Tuning a minibinder against a lytic transglycosylase domain-containing protein

The surface this binder covers lies mainly on a helical stretch near the C-terminus of a lytic transglycosylase domain-containing protein from Erwiniaceae. Leucine, isoleucine and tyrosine side chains sit there among lysines and an arginine. The binder has 75 residues and three helices. Every structure and binding effect described here is a computer prediction, not a measurement.

Target sequence: MKLDDMKRFVFLGCMMIIMCHAKASDECFQTAGQRYHISPYLLKSIALVESGNSTKSININRDRKGKVISLDYGVMQINDMHFTELRRLGIPTSSKDLLEKKCLNIQIGAWILAQHLRHCGQTWECLGSYNAGFSKKNKLLRNIYARKVYATWLKIRER

Starting binder sequence: MSMEEVEKLLDKAAEKYINGEITYAELIEEEYEIFKEAQKEYLKDDDVSEDQKEQVNEAMDELAEIVEELKEAEK

Co-folded model of the target and the binder:
């Protein structure tokens, strides 16, 4: 394995995992992973980092003055900034849907991640944009987030 | 510490892991220490918003927990 392979998702593509115990819950991750060509374990790792795999999680994003600017919903913490694009694509999405429909939430999270990876590449740092966006000032945050996801992925694949 | 220096140090730590010189728990701990030094400079930067500083602080606290969990798992 070379350093560049470790920075890219190539390392993940070589790992096989037996899925005996979480099959019903993991079906949403498997389907989304197949559709967007993303490891189901990577998607589950993001869900664990974002919400502890909790469907009812809501996060409130505020500006410097404390004014609410957006909300993140559900297992993959889908930001409501995506609602306009989803409606344009014919996917009417509400906050209630994102909290109650786990598979829909995961499908949308995988779609967002796929767009990010197309934008900045198939790298761990680019994965960090799922949490921290693309701002130059958030490069440190992107790297920290990617490490949290990778470490979580290693823990769950050994089960 | 600049992000360029951070990347060089992260690459050096990763080489040790790839070469089998350290375990993954030792790698993530070394990376945590590198990020902690970068955090010190980030928190002093007046061009970084208080919101961004808080986000980095929270992310570092969470990473510290993961580092401790991985170290215990290797014992």

In the starting model, binder F35, A38 and Y42 gather around target L140, while V56, A59, M60 and L63 line target L141 and I144. Binder E7, E31, E62 and E69 form salt bridges with target K139, R147, K148 and K155, respectively. Each mutant carries replacements in the binder and is compared with the best design so far.

The first mutant combines Y24K and A59I, and its predicted affinity is higher. On helix 2, Y24 lies against target Y150, A151 and L154; lysine keeps the L154 contact and forms a salt bridge with target E158. On helix 3, A59 reaches only target I144, whereas isoleucine also meets L141 and Y145, plausibly filling that hydrophobic patch better. Either replacement could be responsible, and both are carried forward.

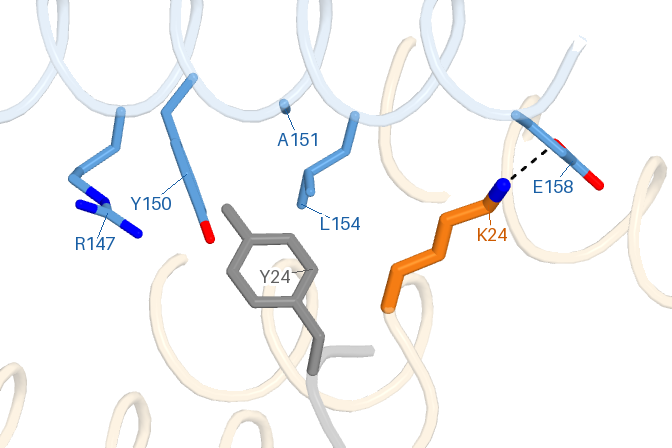
Y24K near target Y150, A151, L154 and E158, with the old side chain gray, the new one orange and target residues blue. Only one of the repeated predictions is pictured each time, with dashes for its possible hydrogen bonds; only those that persist from model to model count as bonds in the text.

With K24R and L70V, the mutant comes out behind in the prediction. Arginine still touches target L154, but it loses the salt bridge to E158 and sits close to target R157, a like charge that may repel it. On helix 3, position 70 trades leucine's contact with target K155 for valine's with L154.

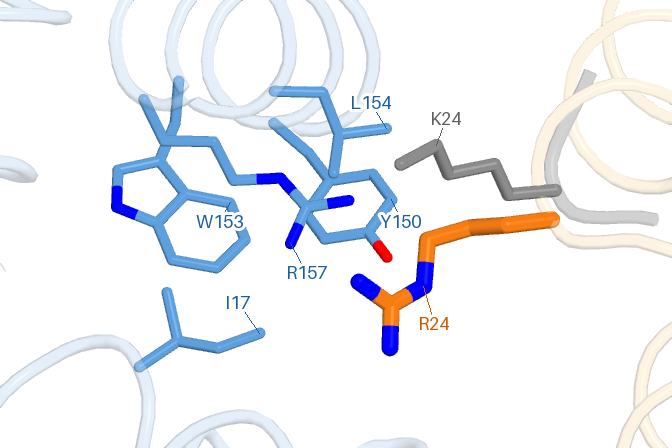
K24R near target Y150, L154 and R157, with the old binder laid onto the new pose.

E62D with L63E gives a much lower predicted affinity. Both original helix 3 residues rest on target K148, with E62 forming a salt bridge. The mutant cannot be placed on the target with confidence, so its contacts are unknown. Aspartate may be too short, or a charge may be unwelcome in place of the leucine.

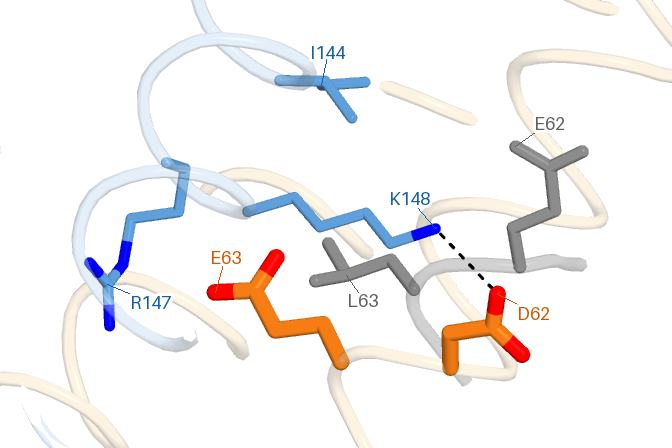
L63E and E62D near target I144, R147 and K148.

Next come F35Y and A38W on helix 2, which finish far behind in the prediction. F35 spans target L140, N143, I144 and R147, but the tyrosine retains only I144. Tryptophan extends alanine's contact with L140 to L141 and I144. The binder shifts, however, and its Y42 loses a hydrogen bond to the backbone of target K137. A bulky ring may add local contacts while unseating the rest.

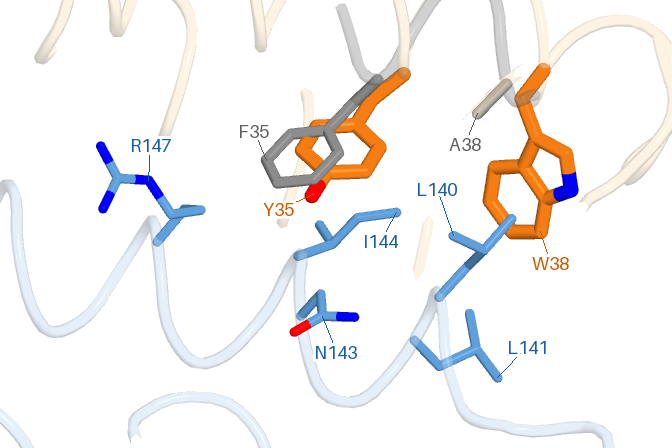
F35Y and A38W near target L140, L141, N143, I144 and R147.

Pairing I59L with L63E lowers predicted affinity sharply. The original residues cover target L141, I144, Y145 and K148, while the mutant yields no reliable binding arrangement. L63E has now produced this result with different partners, which suggests that glutamate suits the position poorly despite the target lysine nearby.

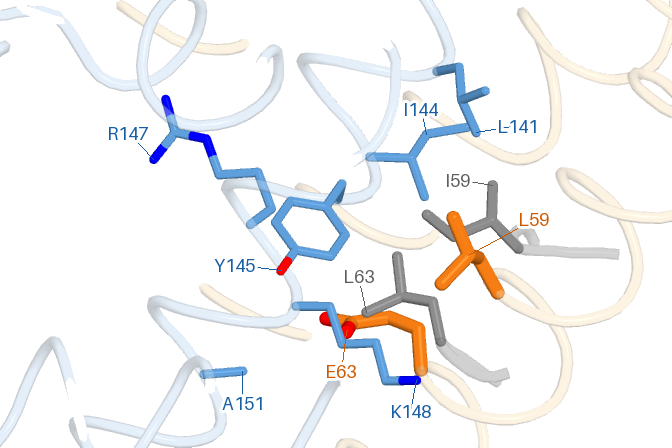
I59L and L63E near target L141, I144, Y145 and K148.

For D11E with A38V, predicted affinity is lower. On helix 1, D11 touches target L3 and forms a salt bridge with target K7; the longer glutamate keeps only the L3 contact. Valine meets target L140 just as alanine does, but binder M3 loses L140 and binder E7 loses its bridge to K139. The extra bulk may disturb neighboring contacts.

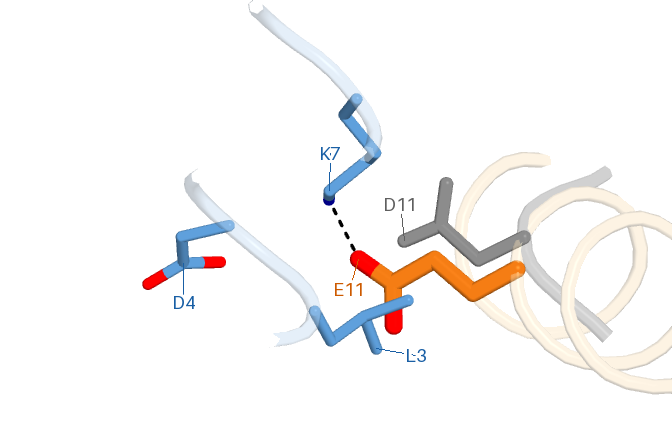
D11E near target L3, D4 and K7.

The mutant carrying M3L and D11N falls far behind in the prediction. Leucine on helix 1 preserves methionine's contacts with target K139 and L140. Neutral asparagine gives up the salt bridge to target K7 and finds no lasting partner. That is the visible loss, though the altered fit at position 3 could also matter.

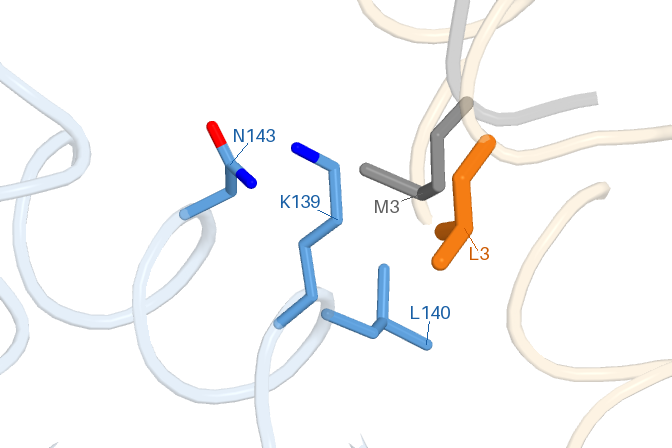
M3L near target K139, L140 and N143.

Predicted affinity is much lower with I28V and E31L, both on helix 2. I28 touches target A151, and E31 lies along target R147 in a salt bridge. No trustworthy placement emerges for the mutant. Leucine cannot balance the arginine's charge, which is a likely cause, but the smaller valine may contribute.

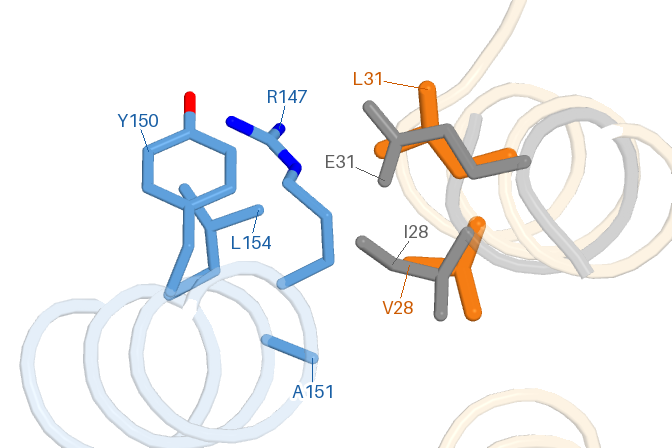
I28V and E31L near target R147, Y150, A151 and L154, with the mutant laid onto the earlier design's pose.

Y42L together with I59A comes out far behind in the prediction. Y42 rests on target L140 and hydrogen bonds to the backbone of K137; leucine has no hydroxyl and only grazes L140. Returning to alanine at 59 surrenders target L141 and Y145, leaving I144. Both replacements thin the cover over the hydrophobic patch, which probably explains the drop.

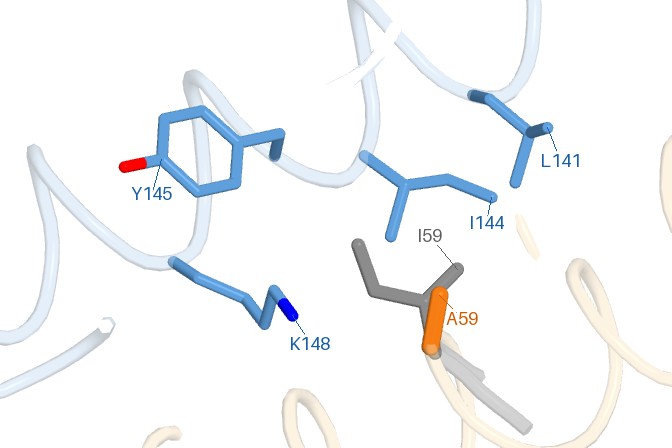
I59A near target L141, I144, Y145 and K148.

V48F and I59H bring a large fall in predicted affinity. In a binder loop, phenylalanine settles against target K137, which valine hardly reaches. Histidine keeps target I144 and hydrogen bonds to N131 and K148, but abandons L141 and Y145. Binder Y42 also loses its bond to K137. The new polar contacts apparently do not repay these losses.

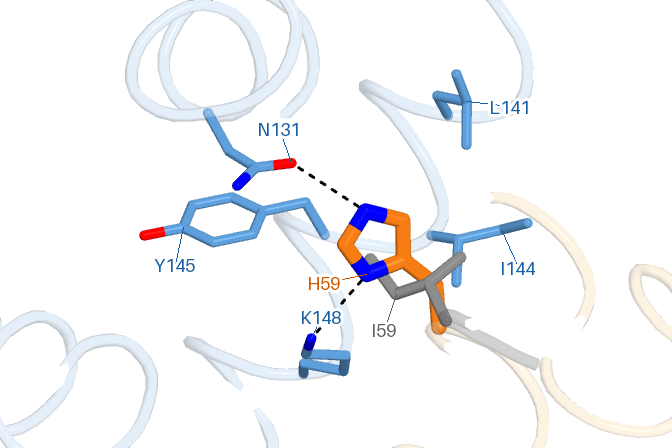
I59H near target N131, L141, I144, Y145 and K148.

With Y17F and E31D, the mutant comes out ahead in the prediction. On helix 1, Y17 only brushes target Y150 and L154, while phenylalanine sits against L154, a suitable partner for a nonpolar ring. Aspartate keeps both the contact and the salt bridge with target R147 on a shorter side chain. Binder D11 loses target L3 and K7, so those contacts seem dispensable here. The gain cannot be assigned to one replacement, and both join the best design so far.

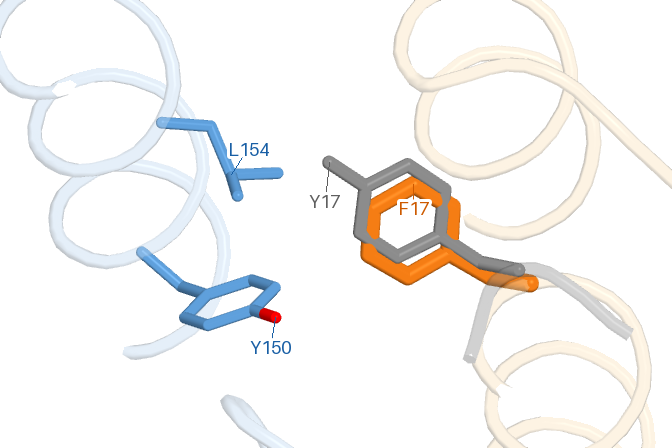
Y17F near target Y150 and L154.

Combining F35Y with Q55D leaves predicted affinity about the same, and neither is kept. Tyrosine gives up target L140, retains N143, I144 and R147, and adds hydrogen bonding to N143. On helix 3, aspartate touches target L141 as glutamine does. Since tyrosine appears tolerable here, A38W is the likelier culprit in the earlier pairing.

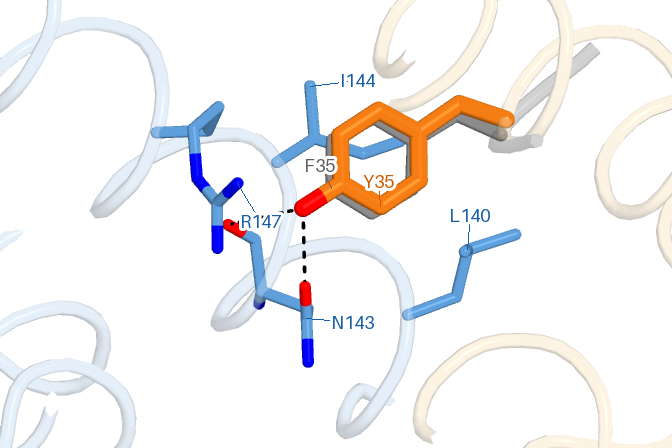
F35Y near target L140, N143, I144 and R147.

K24H with L70D has a far lower predicted affinity. Histidine loses lysine's contact with target E158, but touches L154 and K155 and hydrogen bonds to the backbone of A151. Aspartate exchanges leucine's nonpolar contact with K155 for a salt bridge. The contacts do not readily explain so large a drop, though an exposed charge pair may be worth less than the nonpolar cover it replaces.

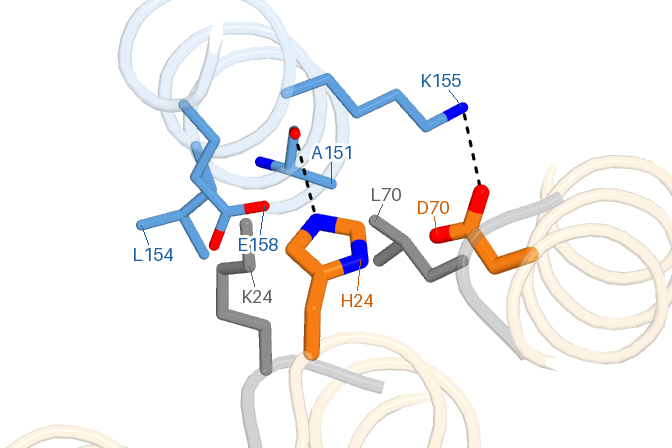
K24H and L70D near target A151, L154, K155 and E158.

The prediction hardly changes for E7K with F17H, and the best design so far stands. Binder E7 bridges to target K139 but also lies near the like charge of E125, so losing both interactions may roughly cancel. Neither new residue holds a steady target contact, suggesting that the contact between F17 and target L154 is not essential either.

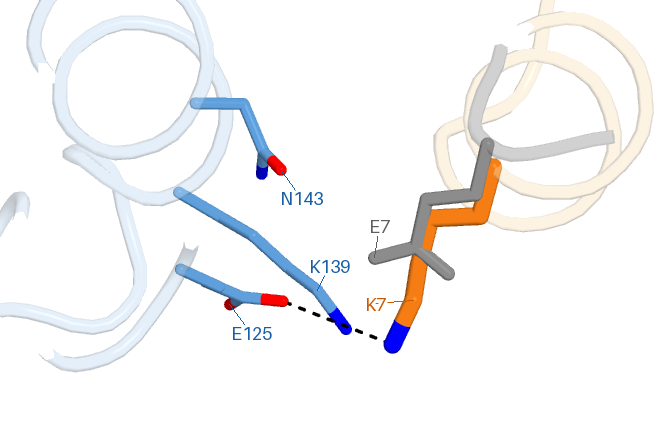
E7K near target E125, K139 and N143.

L10D and Q52W put the mutant behind in the prediction. On helix 1, aspartate replaces leucine's nonpolar contact with target R147 by a salt bridge. On helix 3, tryptophan spreads over target A132, N138 and L141 but gives up glutamine's hydrogen bond to N138. Binder I59 loses L141 and Y42 loses its backbone partner at K137, so the large ring may be displacing existing contacts.

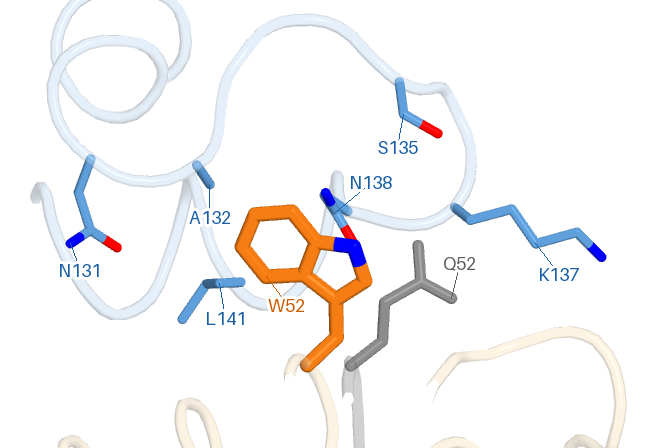
Q52W near target A132, K137, N138 and L141.

For K24L with D31N, predicted affinity is much lower. Leucine touches target Y150 and L154 but leaves E158. Asparagine still lies against target R147, yet cannot form a salt bridge. Because it closely matches aspartate in size, the missing charge is a strong suspect, in line with E31L, although K24L may share the blame.

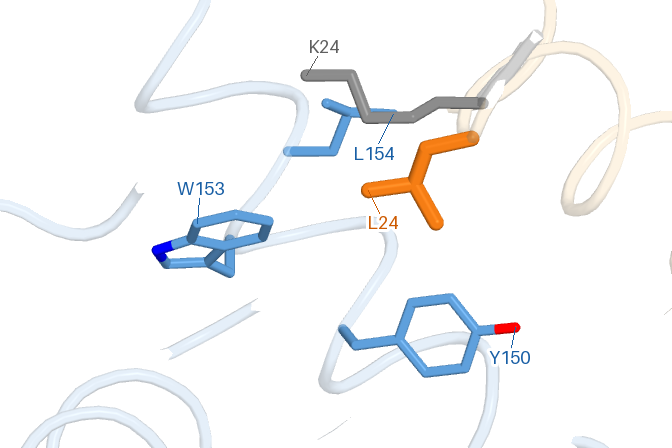
K24L near target Y150, W153 and L154, with the old binder laid onto the new pose.

L63F and L70F, both on helix 3, come out ahead in the prediction. By this stage L63 only skims target I144 and K148, whereas phenylalanine lies against R147 and K148. At position 70, the ring extends leucine's contact with target K155 to A151 and L154. Aromatic faces suit both nonpolar side chains and the long stems of lysine and arginine, so broader coverage plausibly explains the gain. Both replacements are kept.

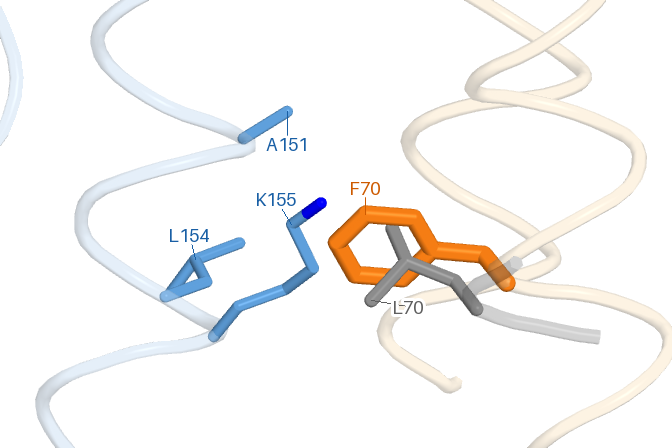
L70F near target A151, L154 and K155.

This mutant is the best design overall. It carries Y17F, Y24K, E31D, A59I, L63F and L70F, its modelled interface is confident, and its predicted affinity is far higher than that of the starting binder.

Final binder sequence: MSMEEVEKLLDKAAEKFINGEITKAELIEEDYEIFKEAQKEYLKDDDVSEDQKEQVNEIMDEFAEIVEEFKEAEK

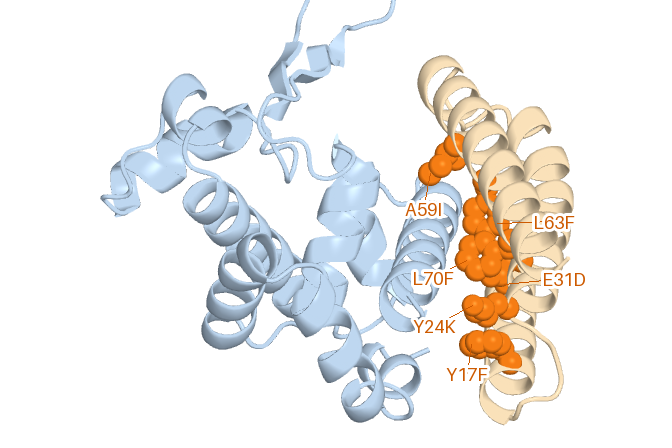
The whole final complex, with the target pale blue, the binder pale orange and side chains that differ from the start as orange spheres.

Against this target, the predictions favor close nonpolar cover from L140 to K155, supported by well-placed acids. Since replacements come in pairs, the preference at each position is an inference. Around target L140, I144 and Y145, the favored binder residues are an aromatic at 35, a small alanine at 38, isoleucine at 59 and a tyrosine at 42 that can bond to the K137 backbone. Phenylalanines at 63 and 70 cover target R147, K148, A151, L154 and K155. Lysine is the favored choice at 24, although in the final model it touches only target L154.

The clearest charge preference is for an acid at binder position 31, facing target R147, with E62 and E69 pairing with target K148 and K155. Binder positions 7, 17 and 55 appear more forgiving. The predictions argue against neutralizing position 31, enlarging 38, putting tryptophan at 52, or making 59 small or polar. They also disfavor acids in place of the nonpolar residues at 10, 63 and 70, even though each faces a positive charge on the target.